# Nanobody substitutions against an Oceanospirillales Hpt domain protein

Target, an Hpt domain protein from Oceanospirillales: MLNLESLHEMVGNDPDMVKELLGQFIETTQDDMRNLQDAIAAGNTRDVAGLAHRIKGSCFVVGASQLAEFADLLERDGREDNASRFDDLSSKIAAEFQQVLNAIDKLR

Starting nanobody (both chains numbered sequentially, with no antibody scheme): EVQLVESGGGLVQAGGSLRLFCAASGFTVDDYLIAWLRQAPGKRREWVALIYLGDVTLYADSVKDRFTISRDNAKNTVSLQMNSLKPEDTAIYFCARNGSSSRVLWGQGTQVTVSS

Structure prediction before any mutation:
């Protein structure tokens, strides 16, 4: 689920730095998910694509590949002005994010 | 072709300033975590600063308040402004991108030499 190999290569195994980056991942993704719900409610497919893009990028920091895959699909749909799967994909993103949070908690 | 190219290194007196640039080809810097690292002679490569989505920035304690990392999406570059330079900052400076896999993409490095 999580893969921290790339992060460790760049910043080493310093527990305080890894904890800080994981905290930044959590905070950033929670903010993006809140904004994503607003964009879906407003029917703003361009904003949905941009927010999904941001979530995908944050996932690369921690190696959350399944979450990145759902975000990638949502990004593609938003760029294609296709809202038909927004509710389904956003629900999958929320569920997978919770699994990632659980995995991060187990590392503490 | 996917690559990172560092530039802006050189010789500078202690207390001086220098600005490094990391130019990306084949990908958009905004999509990734980009970091600066450095390697002094005989030492392990160490992390210096990083930037990623939402302009989140983090710094190693040794450079905090002296170095500033920033991103220019129009030029597809990341830069490192280095102020109040010390002889201890002498190193080869590398930029790196985290990979979508387990592989990190490294630049070739640019030499920074700080004389007393």
């Amino acid at each position: 689920m999580l893969n921290l190999e790339s992060l460790h290569e760049m910043v080493g195994n310093d527990p305080d730095m890894v904890k800080e980056l994981l905290g930044q991942f959590i905070e950033t993704t929670q903010d993006d998910m809140r904004n994503l719900q607003d964009a879906i409610a407003a029917g703003n497919t361009r904003d949905v694509a941009g927010l999904a893009h941001r979530i995908k990028g944050s996932c690369f920091v921690v190696g959350a590949s399944q979450l990145a895959e759902f975000a990638d699909l949502l990004e593609r749909d938003g760029r294609e002005d296709n809202a038909s799967r927004f509710d389904d994909l956003s629900s999958k993103i929320a569920a997978e994010f919770q699994q990632v949070l659980n995995a991060i908690d187990k590392l503490r | 072709e996917v690559q990172l190219v560092e530039s802006g290194g050189g010789l500078v007196q202690a207390g001086g300033s220098l600005r490094l640039f990391c130019a990306a080809s084949g990908f958009t810097v905004d999509d990734y975590l980009i970091a600066w690292l450095r390697q002094a002679p005989g030492k392990r490569r160490e992390w210096v600063a990083l930037i990623y989505l939402g302009d989140v920035t983090l710094y190693a304690d040794s450079v905090k308040d002296r170095f500033t990392i920033s991103r220019d999406n129009a030029k597809n570059t990341v830069s490192l402004q280095m102020n109040s330079l010390k002889p201890e900052d002498t190193a080869i400076y590398f930029c790196a991108r985290n990979g979508s896999s387990s592989r990190v993409l490294w630049g070739q490095g640019t030499q920074v030499t700080v004389s007393s």

All structures and binding outcomes described here came from computational prediction rather than measurement.

## L50D and S102K

With L50D and S102K, predicted affinity fell, so the starting design remained the baseline. In CDR2, L50 had packed against target L21, whereas D50 hydrogen-bonded to target Q24. In CDR3, S102 had grazed target S6, and K102 found no stable partner. Although binder N98 gained a hydrogen bond to target S6, the new polar contacts probably did not repay the loss of hydrophobic packing.

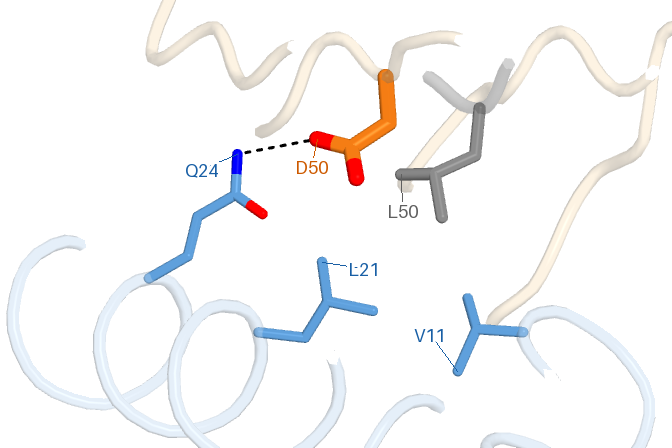
L50D near target V11, L21 and Q24, with the old side chain in gray, the new one in orange and target residues in blue. The close-ups each come from a single predicted structure, whose polar contacts are dashed; the text goes by what most predictions agree on, which may be fewer bonds.

## N98P and S102G

The CDR3 pair N98P and S102G was predicted to boost binding greatly and became the baseline. N98 had hydrogen-bonded to the backbone of target F60; P98 instead packed against target M10, F60 and V61. G102 replaced a glancing contact with a backbone-to-backbone hydrogen bond to target S6. In CDR1, D31 gained packing and a salt bridge with target R54, and Y32 reached target G57. Proline plausibly suited the nonpolar patch while glycine let the loop settle, though their contributions were not separated.

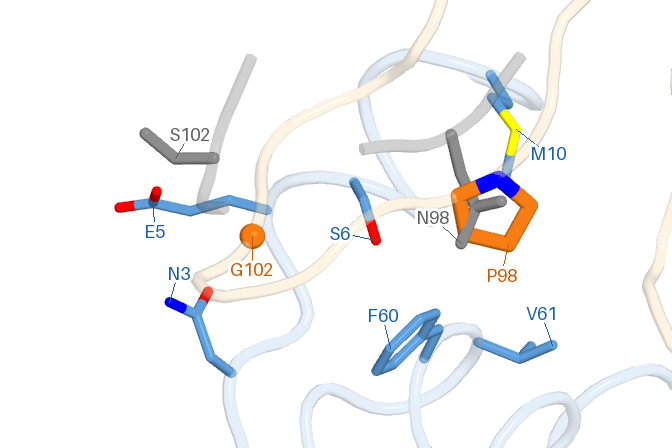
N98P and S102G with target N3, E5, S6, M10, F60 and V61.

## Y52V and G99L

Y52V with G99L came out far behind in the prediction and was dropped. Y52 in CDR2 had lain against target L21, Q24, T28 and V61 and hydrogen-bonded to the F25 backbone, but V52 only brushed target S58. CDR3 position 99 exchanged a marginal contact with target F60 for one with S6. The pose shifted, and the recent CDR1 gains disappeared. Valine was probably too small to replace the aromatic ring.

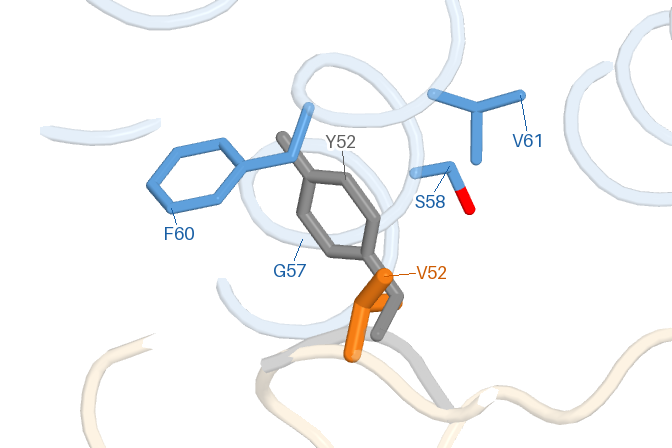
Y52V near target G57, S58, F60 and V61, with the old binder superimposed on the new pose.

## L33R and R103K

The variant carrying L33R and R103K was much less likely to bind, by the model, and the baseline stood. L33 in CDR1 had packed against target M10, L21 and V61, while R103 in CDR3 had scarcely reached target S6. The variant could not be placed reliably, leaving its contacts unknown. A charge introduced among hydrophobic residues seemed a likelier cause than the conservative lysine substitution.

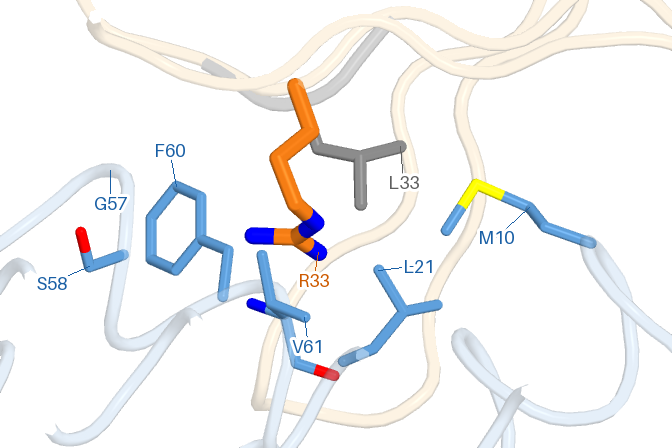
L33R near target M10, L21, G57, S58, F60 and V61, with the variant superimposed on the earlier design's pose.

## D31Q, Y52I and R103L

Together, D31Q, Y52I and R103L were predicted to be deleterious and were not kept. Q31 still packed against target H53 but lost aspartate's hydrogen bond to it and the packing and salt bridge with R54. Of the tyrosine's partners, I52 retained only target L21, and binder V56 left target Q24. L103 gained a backbone hydrogen bond to target S6, apparently too little to offset the missing charge and ring.

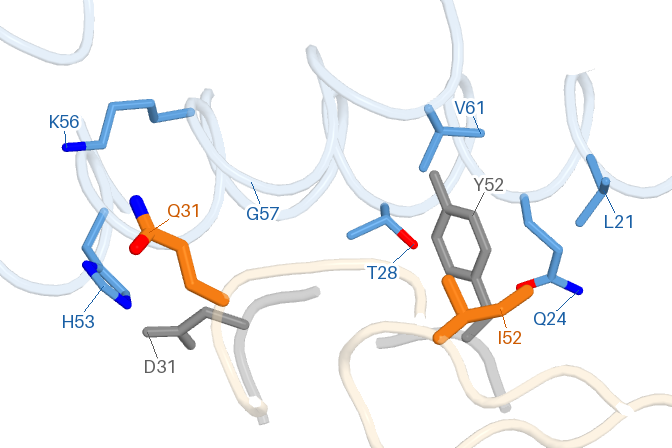
D31Q and Y52I with target L21, Q24, T28, H53, K56, G57 and V61.

## Y32R and S101G

Y32R and S101G lowered predicted affinity, leaving the baseline unchanged. Y32 had covered target H53, G57 and F60, whereas R32 touched only F60, and binder S100 lost its own contact with that residue. CDR3 position 101 stayed barely within reach of target N3 and E5. A flat ring may have fitted over the exposed helix surface at G57 better than a flexible, charged chain.

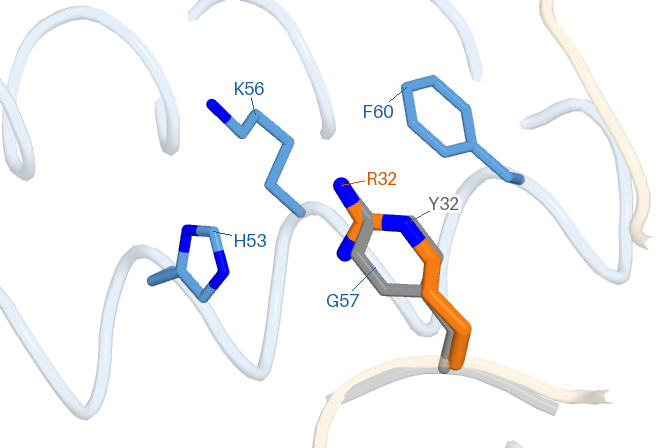
Y32R with target H53, K56, G57 and F60.

## A96Q and V104F

The CDR3 substitutions A96Q and V104F sharply diminished predicted binding and were discarded. A96 had packed against target M10, which Q96 only grazed. F104 kept valine's partners, target S6, E9 and M10, but neighbouring contacts failed: framework L37 left M10, framework W106 lost its hydrogen bond to E9, and G102 lost its bond to S6. Added bulk or polarity may have disturbed the fit around the methionine.

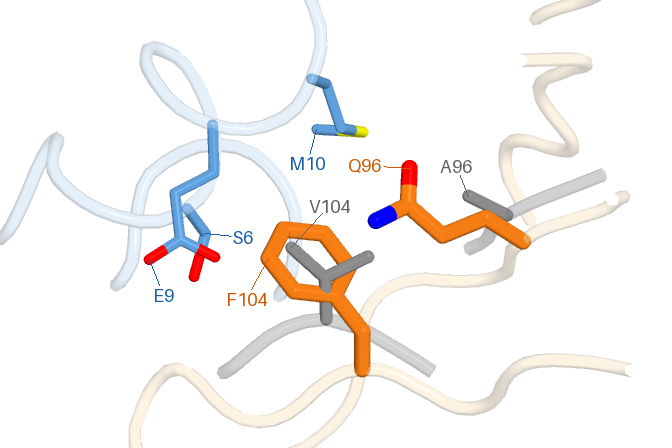
V104F and A96Q with target S6, E9 and M10.

## L58K and A96L

L58K with A96L came out ahead in the prediction and became the baseline. L58 in CDR2 had packed against target M17, E20 and L21. K58 kept the M17 contact and formed a salt bridge with E20, a plausible advantage for a hydrocarbon chain with a positive tip. L96 packed against target M10 as alanine had.

Framework W47 gained a hydrogen bond to target D14, and the G102 and R103 backbones made hydrogen bonds to target S6. The improvement came despite binder D31 leaving target R54 and Y52 losing its bond to target F25.

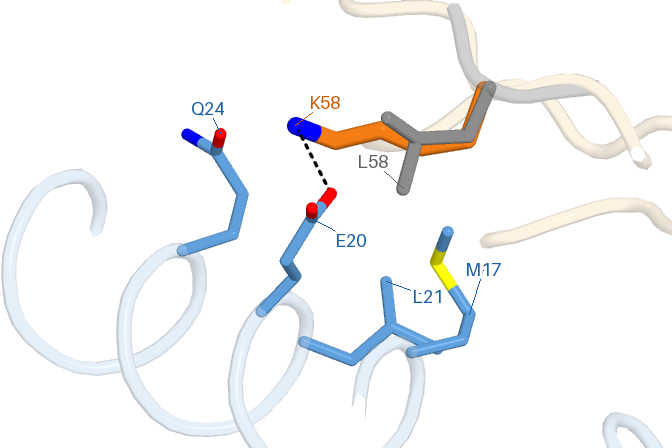
L58K with target M17, E20, L21 and Q24.

## Y32A and V104T

Predicted affinity fell with Y32A and V104T, and neither was retained. A32 kept the contact with target G57 but could not reach F60. T104 hydrogen-bonded to target S6 and E9, where valine had packed. Binder D31 also stopped packing against target H53, and R103 lost its backbone bond to S6. Hydrogen bonds that compete with water may have been poor compensation for lost packing.

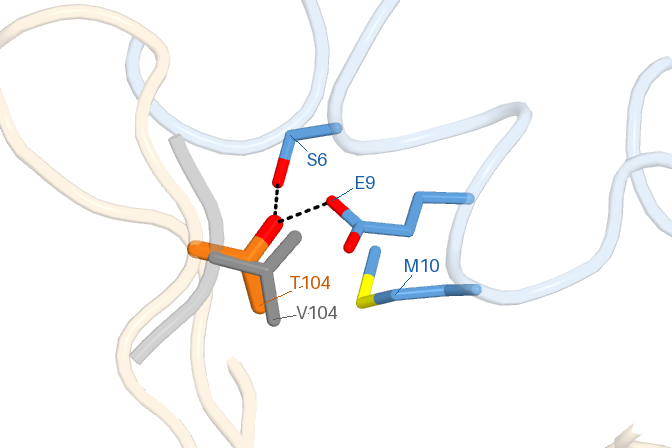
V104T with target S6, E9 and M10.

## Y32V and Y52K

Y32V and Y52K were predicted to be strongly deleterious, so the baseline held. Y32 had rested on target G57 and F60, while Y52 had packed against target Q24, T28 and V61 and hydrogen-bonded to S58. The model found no dependable arrangement for the variant. Removing both rings while placing a charge beside nonpolar surface offered a possible explanation.

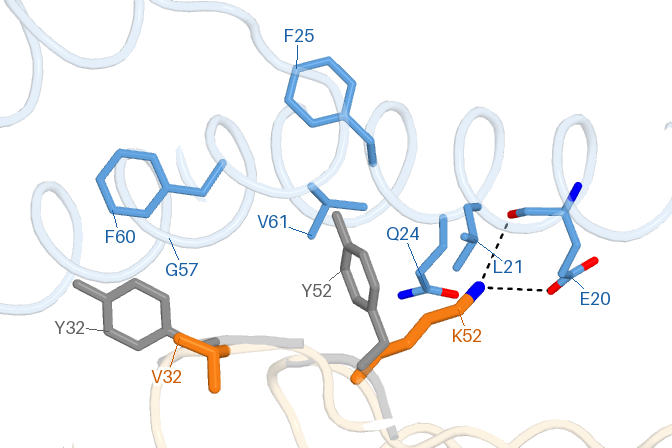
Y52K and Y32V with target E20, L21, Q24, F25, G57, F60 and V61.

## L50T and L53M

The CDR2 pair L50T and L53M left the nanobody far less likely to bind, by the model, and was set aside. T50 lost leucine's packing against target L21 and merely skimmed Q24. M53 kept contact with target R54 and G57 and added H53. The pose moved: framework R45 hydrogen-bonded to the target E9 and M10 backbones, while CDR1 lost contacts with target H53, G57 and M10. As with L50D, the result suggested that position 50 needed a hydrophobic side chain.

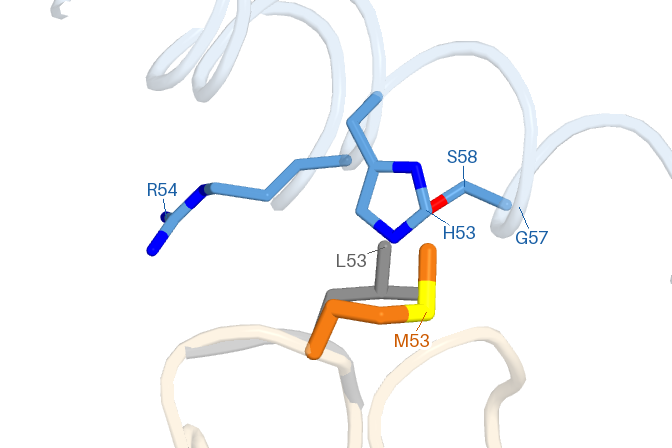
L53M near target H53, R54, G57 and S58, with the old binder superimposed on the new pose.

## L33E, L96F and S100D

Combining L33E, L96F and S100D cut predicted affinity steeply, and the baseline stayed. E33 gave up target M10 and L21, packing against G57 and V61 and hydrogen-bonding to the S58 backbone. F96 touched target E9 as well as M10, while D100 lost serine's contact with target F60. The pose shifted, and binder Y32 left target G57 and F60. Carboxylates probably suited these nonpolar sites poorly, although the bulkier F96 could also have contributed.

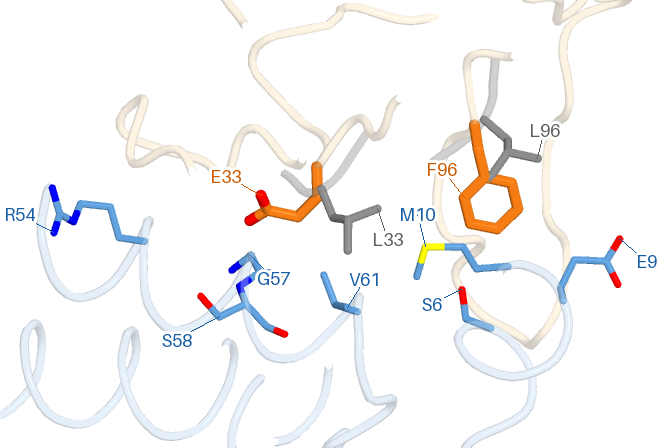
L33E and L96F with target S6, E9, M10, R54, G57, S58 and V61.

## T28L and S100Y

T28L with S100Y came out behind in the prediction and was not carried forward. Binder position 28 in CDR1 had no lasting target contact with either side chain. Y100 packed against target F60 as serine had, reaching no new partner, and binder Y32 lost target G57. These modest changes did not clearly explain the decline.

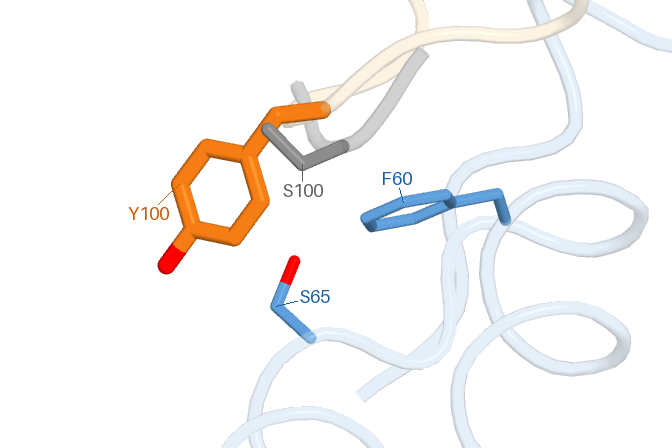
S100Y with target F60 and S65.

## Y32V, Y52I and S100A

Y32V, Y52I and S100A were predicted to diminish binding, and the baseline was kept. V32 only grazed target G57 and F60. I52 packed against target L21 and Q24 but lost T28, V61 and the S58 hydrogen bond. A100 added target S65 to its F60 contact, and binder D30 replaced D31 in hydrogen-bonding to target H53. The decline was milder than when Y32V accompanied Y52K, suggesting that isoleucine was better tolerated than lysine at position 52.

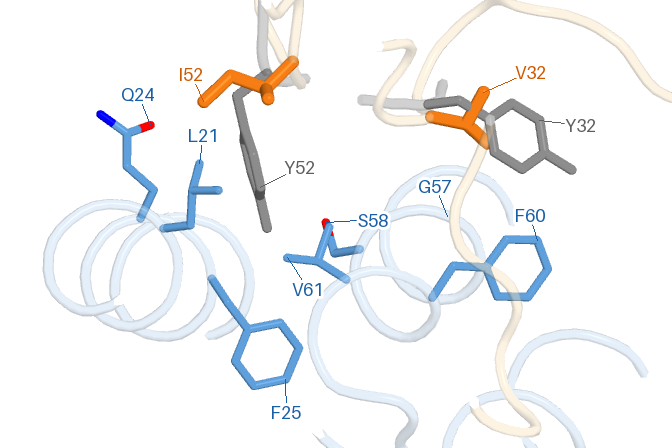
Y52I and Y32V with target L21, Q24, F25, G57, S58, F60 and V61.

## V56S and G99I

By the model, V56S and G99I made binding less likely, so both were dropped. In CDR2, S56 hydrogen-bonded to target Q24, where valine had packed. I99 remained marginal at target F60 and lost glycine's faint contact with S6. Binder L33 left target L21, and the hydrogen bonds from W47 to target D14 and from G102 to target S6 disappeared. Both variants that enlarged G99 fared worse, hinting that the loop needed glycine's flexibility.

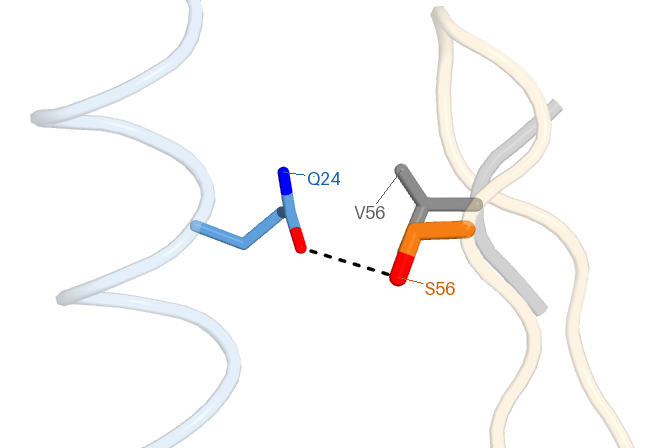
V56S beside target Q24.

## L96A, S100L and R103K

Predicted affinity rose with L96A, S100L and R103K, which formed the new baseline. S100 had touched only target F60, whereas L100 packed against C59, F60, G63 and A68. The restored A96 still contacted target M10, and K103 lost arginine's backbone hydrogen bond to target S6. Binder D31, L50 and L53 gained packing against target R54, M17 and T28, respectively, while L33 left M10. Leucine's fit to a nonpolar patch that tyrosine had not covered was the likeliest benefit, though it was not tested alone.

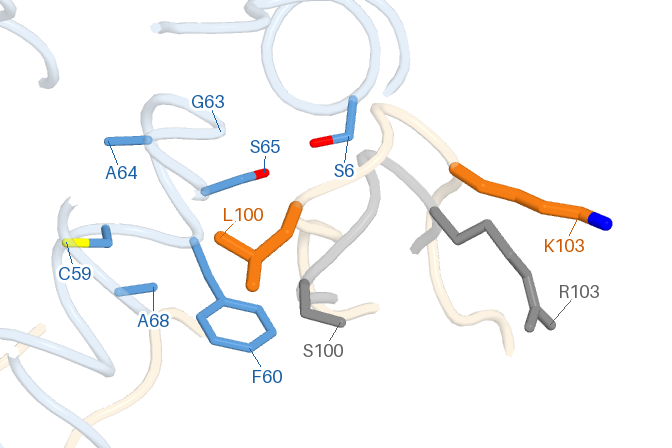
S100L and R103K with target S6, C59, F60, G63, A64, S65 and A68.

## What the predictions favored

The best design carried L58K, N98P, S100L, S102G and R103K. It came out far ahead of the start in the prediction, with a confidently modelled interface.

Final sequence: EVQLVESGGGLVQAGGSLRLFCAASGFTVDDYLIAWLRQAPGKRREWVALIYLGDVTKYADSVKDRFTISRDNAKNTVSLQMNSLKPEDTAIYFCARPGLSGKVLWGQGTQVTVSS

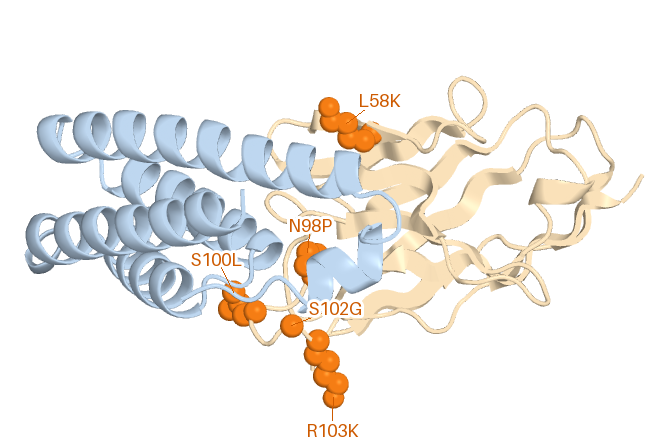
The whole final complex, with the target in pale blue, the binder in pale orange and side chains that differ from the start as orange spheres.

Because substitutions were made in groups, preferences at single positions remained inferences. The predictions favored nonpolar coverage of target M10, L21, F60 and V61, supplied by binder L33, L37, L50, P98 and V104, with alanine or leucine at 96. Leucine at 100 extended that coverage toward target C59 and A68. Tyrosines were preferred at binder 32, over target G57 and F60, and at 52, against target Q24 and V61.

Favored polar contacts included binder K58 with target E20, W47 with target D14 and W106 with target E9. Glycines at binder 99 and 102 accompanied backbone hydrogen bonds to target S6.

The predictions argued against charge at binder 33, 50 or 52, replacing either tyrosine, and phenylalanine at 96 or 104. Variants that exchanged packing for a side-chain hydrogen bond at 50, 56 or 104 all had lower predicted affinity.